User: A lysine on a target loop, met by the binder's first helix, stands out at this site. The target is a flavin reductase family protein from Gaiella sp.: MPIERQAFFDVMASFPSGVAIVTTTTADGVPRGLTTTAVCSVSADPPTVLVCVDLASRTLAALRERRSFAVNFIGEGRSELCLLFASKARDKFAHVSWTASDSGLPLLHDDALAWAECSTLEELVVGDHVLLVALVEAGGVRPELEPPLMYYRRSWGVWSPAHEDTEPEPVRIREREVSGRDLLWRGAEF

The starting minibinder is: NPELEALEGDLVEILAQLKNESRRLAGYIRAGDTGKDARIAKGAVEDLKREVLDTIQRMREAAQ

How do they fit together?

Advisor: The binder's first helix runs past that lysine, the target's Lys88, toward its Glu80. The second crosses the target's Leu81, Leu84 and His95 and reaches its Arg58 and Arg90. All structures and outcomes here are computed predictions, untested by experiment. Each trial alters the parent sequence, the best binder so far; changed residues are the binder's, and their contact partners are the target's.

User: The first trial is Gly43Ala + Ala44Leu + Leu48Gln, in the second helix. Gly43's backbone hydrogen-bonds to His95, Ala44 grazes Leu84 and His95, and Leu48 rests against Ala89. Is binding unaffected?

Advisor: No, predicted binding drops sharply, and no reliable pose emerges. Larger side chains at 43 and 44 may crowd a close approach, but no change is isolated.

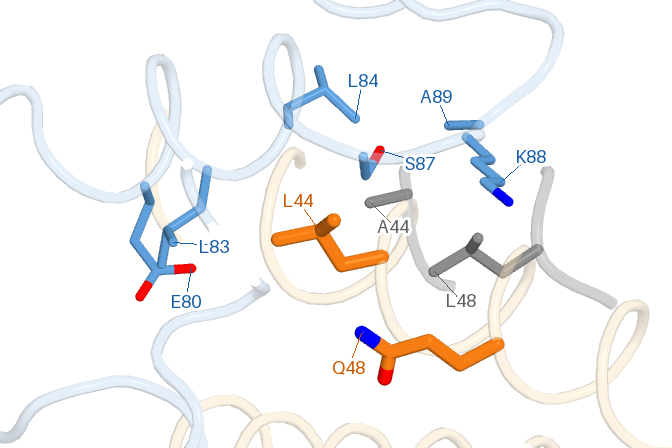
Ala44Leu and Leu48Gln near target Leu84, Lys88 and Ala89, with old side chains gray, new ones orange and target residues blue. These views use one predicted model apiece and draw its polar contacts as dashes; the text counts only contacts that most of the models share.

User: In that helix, Lys36 forms a salt bridge with Asp111, and Ala41 touches Glu80. Is Lys36Arg + Ala41Val likely to strengthen binding?

Advisor: Yes, it is predicted to, and this becomes the parent sequence. Arg36 keeps the bridge despite the nearby positive Arg78, Val41 sits against Glu80, and binder Leu48 gains contact with Lys88. Arginine's broad charged group or valine's extra bulk could be responsible.

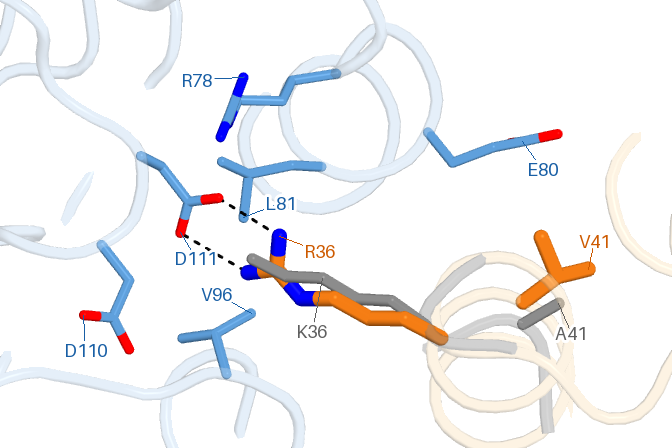
Lys36Arg and Ala41Val near target Arg78, Glu80 and Asp111.

User: Arg36 now pairs with Asp111, close to Arg78. Does Arg36Tyr outperform the parent sequence?

Advisor: No, it falls far short in the prediction. Tyrosine leans on Val96 and hydrogen-bonds to Ser97's backbone, but these apparently cannot replace the charge pairing with Asp111.

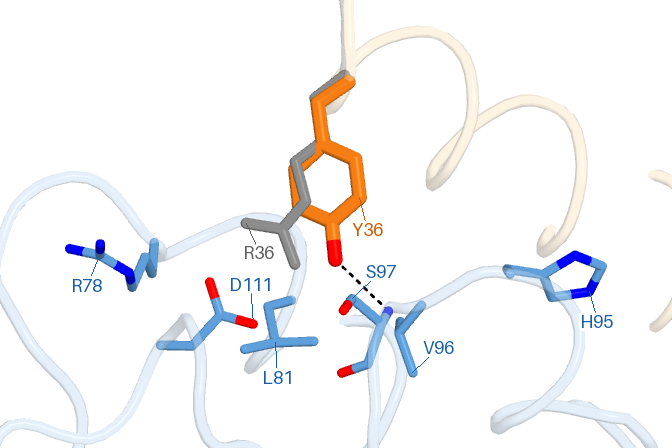
Arg36Tyr near target Val96, Ser97 and Asp111.

User: In the first helix, Asp10 bridges to Lys88 and Glu21 sits near the like-charged Glu80; Thr34, in the loop, has no lasting contact. Would Asp10Glu + Glu21Phe + Thr34Asn leave binding unaffected?

Advisor: No, modelled binding is much weaker. The binder has no dependable placement, so contacts cannot show which change is responsible.

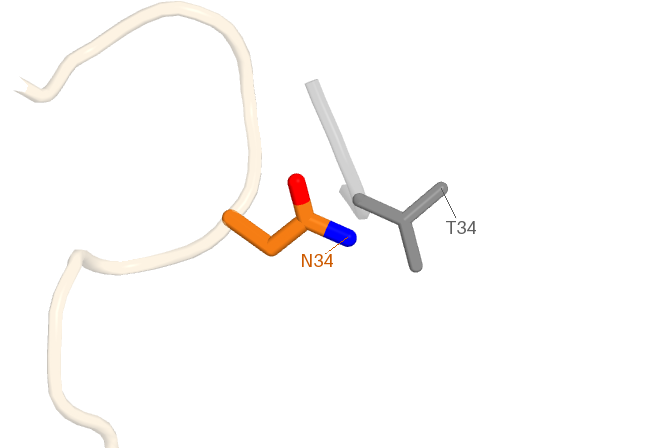
Thr34Asn, with no target residue near enough to draw.

User: Is Glu21Phe + Arg23Glu likely to strengthen binding? Glu21 is still beside Glu80, while Arg23, also in the first helix, has no regular partner.

Advisor: No, it probably weakens it greatly, again without a trustworthy pose. Both this trial and the previous one contain Glu21Phe, but neither separates it from its companions.

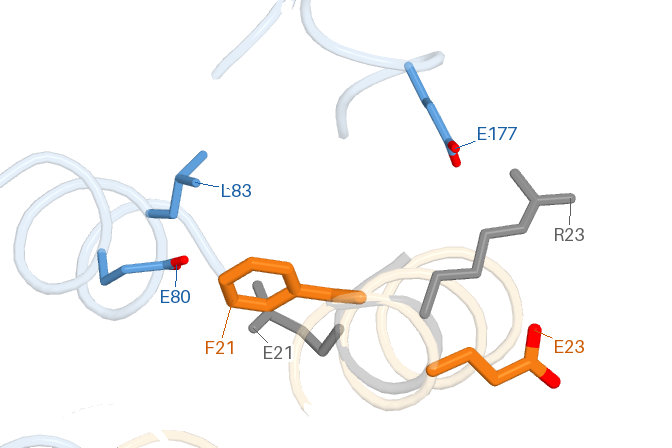
Glu21Phe and Arg23Glu near target Glu80, Leu83 and Glu177.

User: Asn20 in the first helix and Arg39 and Arg50 in the second make no steady contact in this parent sequence. Does Asn20Glu + Arg39Lys + Arg50Met outperform it?

Advisor: Yes, by the prediction, and all three carry forward. Glu20 and Lys39 find no partner, and Met50 only brushes Arg90. Less positive charge near that arginine might help, but the contacts do little to explain the gain.

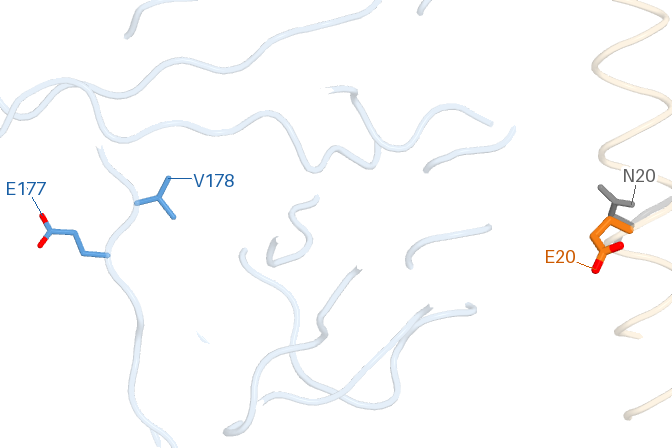
Asn20Glu near target Glu177 and Val178.

User: Glu13, in the first helix, lies against Lys88 and forms a salt bridge with it; Arg36 pairs with Asp111. Is binding unaffected by Glu13Gly + Arg36Lys?

Advisor: No, computed binding falls steeply. Gly13 loses Lys88, while Lys36 keeps Asp111. Binder Ile40 also loses Val96, and binder Gly43 and Asp47 lose their hydrogen bonds to His95. Glycine removes a packing surface and may loosen the helix, though Lys36 could contribute.

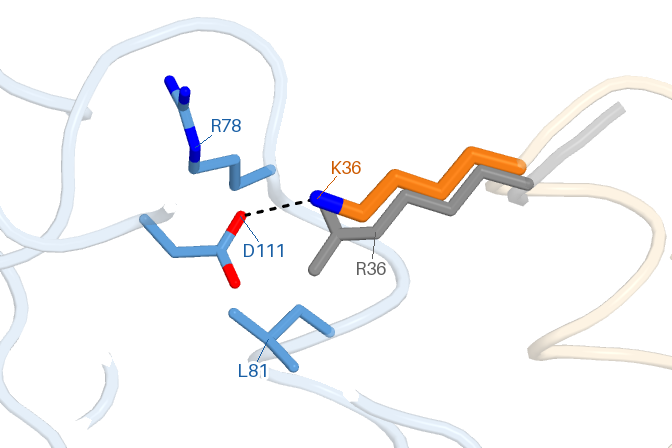
Arg36Lys near target Arg78, Leu81 and Asp111.

User: Is Glu13Leu, at that same contact with Lys88, likely to strengthen binding?

Advisor: No, the predicted effect is neutral, and the parent sequence stays. Leucine still packs against Lys88, presumably along its hydrocarbon stem, which suggests the salt bridge is dispensable.

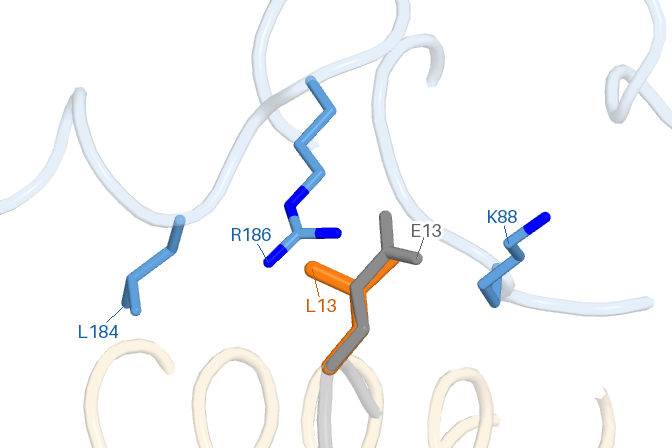
Glu13Leu near target Lys88, Leu184 and Arg186.

User: Glu13 and Leu48 both touch Lys88, from different helices. Does Glu13Phe + Leu48Phe outperform the parent sequence?

Advisor: No, it is expected to bind far less well, and no convincing pose appears. The rings may overcrowd the lysine's surroundings, though either alone might be the cause.

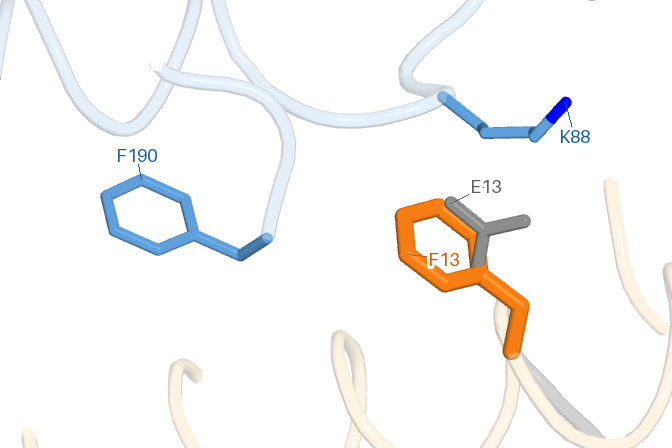
Glu13Phe near target Lys88 and Phe190.

User: Glu51, in the second helix, forms salt bridges with the target's Arg58 and Arg90 and rests against the latter. Would Glu51Lys leave binding unaffected?

Advisor: No, predicted binding drops heavily, with no settled pose. The likely reason is that a positive side chain is repelled by the arginines that attracted glutamate.

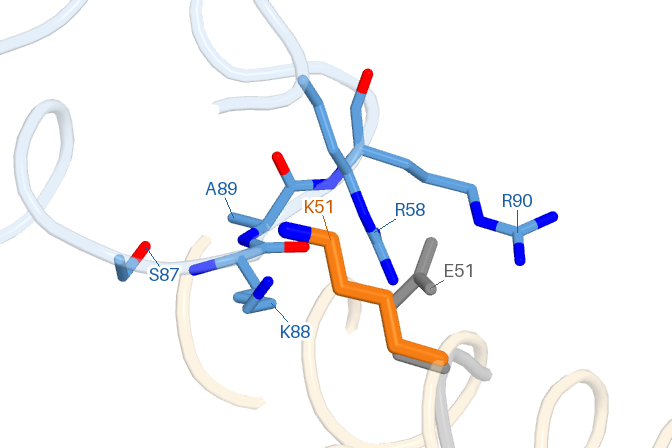
Glu51Lys near target Arg58, Lys88 and Arg90.

User: Is Glu21Phe alone likely to strengthen binding? Glu21 remains near the negative Glu80.

Advisor: Yes, the prediction improves, making this the parent sequence. Phe21 settles against Leu83 and Ser87, plausibly replacing repulsion with nonpolar packing. The earlier losses with Phe21 therefore seem to reflect its companion changes or the different parent sequence.

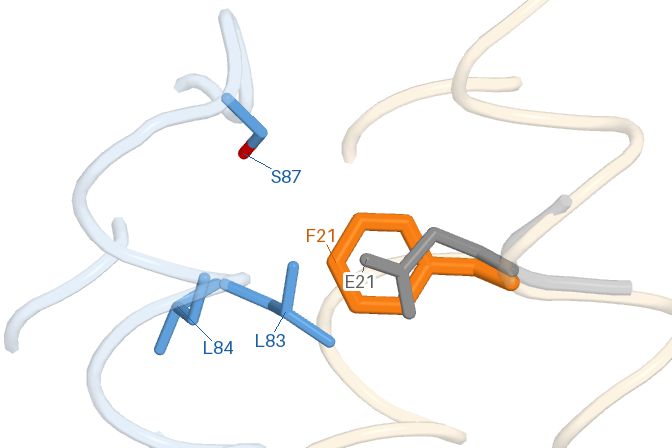
Glu21Phe near target Leu83, Leu84 and Ser87.

User: Its neighbor Ser22 has no consistent contact with the target. Does Ser22Gln outperform the parent sequence?

Advisor: No, it does much worse in the prediction and has no reliable pose. Target contacts do not explain this; glutamine might disturb the binder's own packing.

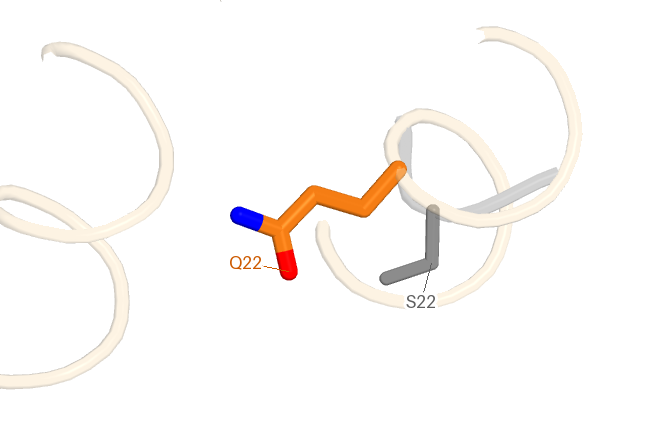
Ser22Gln, with no target residue near enough to draw.

User: Asp10 now only skims the target's Arg58 and Lys88. Is binding unaffected by Asp10Glu?

Advisor: Yes, computed binding is essentially unchanged, so Asp10 stays. The longer Glu10 forms a salt bridge with the target's Arg58, and binder Asp47 gains contact with Arg90, but binder Glu13 stops packing against Lys88. These shifts may cancel.

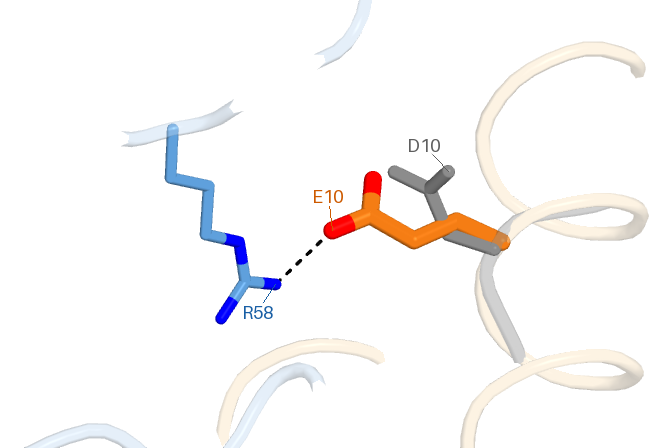
Asp10Glu near target Arg58.

User: Arg36 pairs with Asp111, and Asp54, further along the second helix, lies against Arg90 in a salt bridge. Is Arg36Lys + Asp54Tyr likely to strengthen binding?

Advisor: No, a large loss is predicted, with no credible pose. Tyrosine cannot supply the negative charge that suits Arg90, but the return to Lys36 may also matter.

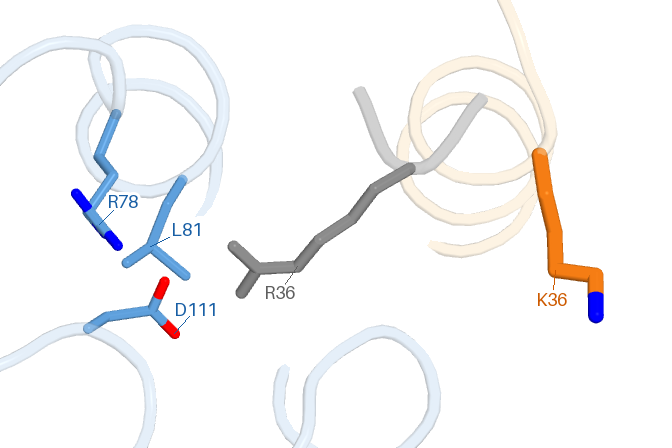
Arg36Lys near target Arg78, Leu81 and Asp111.

User: Ala16 in the first helix and Val52 in the second have no stable target contact. Does Ala16Glu + Val52Ile outperform the parent sequence?

Advisor: No, they perform alike in the prediction, and neither change is kept. The new side chains also stay clear of the target, probably explaining the tolerance.

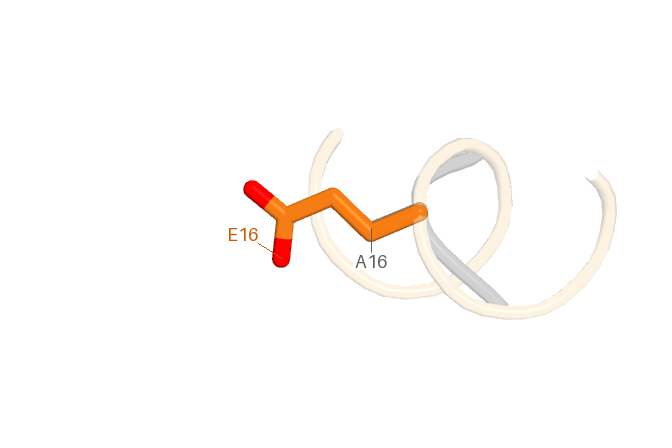
Ala16Glu, with no target residue near enough to draw.

User: Glu13 touches Lys88, Phe21 rests on Leu83 and Ser87, and Glu51 bridges to the target's Arg58 and Arg90. Would Glu13Lys + Phe21Trp + Glu51Arg leave binding unaffected?

Advisor: No, modelled binding drops substantially. Lys13 still touches Lys88, and Trp21 adds Leu84. Arg51 hydrogen-bonds to Lys88's backbone but faces both arginines with a like charge. Among other shifts, binder Ile14, Ile40 and Gly43 lose their contacts with Lys88, Val96 and His95, respectively. Given Glu51Lys, charge reversal at 51 is the main suspect, though it is not isolated here.

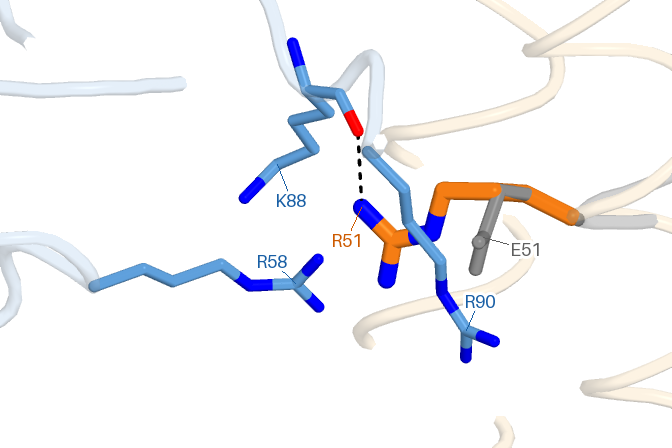
Glu51Arg near target Arg58, Lys88 and Arg90.

User: Lys49, in the second helix, has no lasting partner. Is Lys49Glu likely to strengthen binding?

Advisor: No, it is predicted to be neutral and is not retained. Glu49 has no partner either, so this charge reversal probably lies too far from the target to matter.

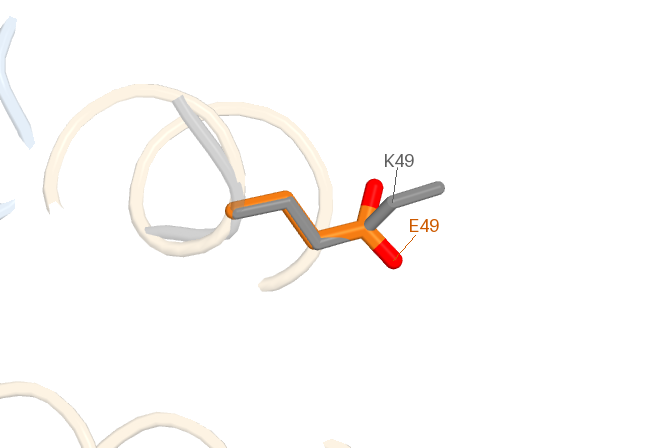
Lys49Glu, with no target residue near enough to draw.

User: Arg30 in the first helix and Gln57 and Ala62 in the second lack steady target contacts. Does Arg30Lys + Gln57Glu + Ala62Val outperform the parent sequence?

Advisor: No, expected binding is about equal, and the parent sequence stands. Binder Asp47 picks up contact with Arg90, but the new residues remain off the interface, which may be why little changes.

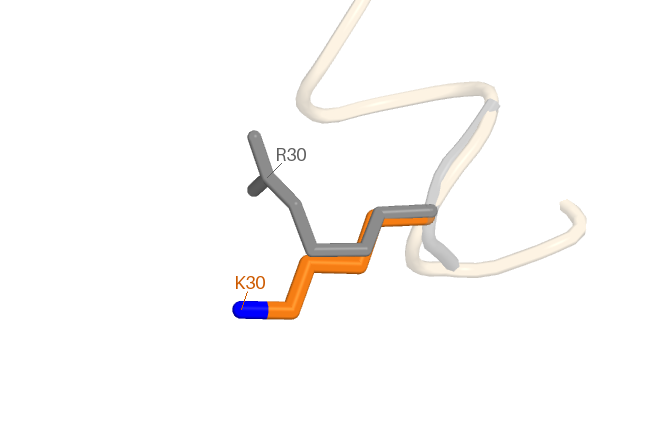
Arg30Lys, with no target residue near enough to draw.

User: Which design is best overall?

Advisor: The one carrying Asn20Glu + Glu21Phe + Lys36Arg + Arg39Lys + Ala41Val + Arg50Met. It is predicted to bind far better than the start, with a confidently modelled interface. Its sequence is: NPELEALEGDLVEILAQLKEFSRRLAGYIRAGDTGRDAKIVKGAVEDLKMEVLDTIQRMREAAQ

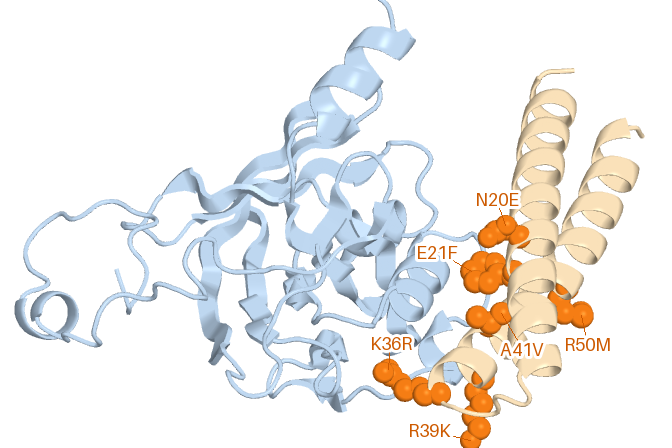
The final complex, with the target pale blue, the binder pale orange and side chains that differ from the start as orange spheres.

User: What does this target want from a binder?

Advisor: The predictions favor acidic Glu51 facing the target's Arg58 and Arg90, phenylalanine at 21 against Leu83 and Ser87, and a positive side chain at 36 for Asp111, with arginine in the best design. Glutamate or leucine serves at 13, against Lys88. Keeping Asp54 beside Arg90 and small residues at 43 and 44 also looks prudent, though that evidence comes from combined changes.

The rest of the modelled interface is mostly untested individually. Binder Arg24, Tyr28, Asp37 and Val41 surround the target's Glu80; binder Ile40 covers Leu81, Leu84 and Val96; binder Gly43 and Asp47 hydrogen-bond to His95; and binder Ile14, Gln17 and Leu48 meet Lys88.

The predictions disfavor positive charge at 51, tyrosine at 36 and glutamine at 22, even though that position has no steady target contact. Less certainly, they argue against glycine at 13 and paired aromatic rings at 13 and 48.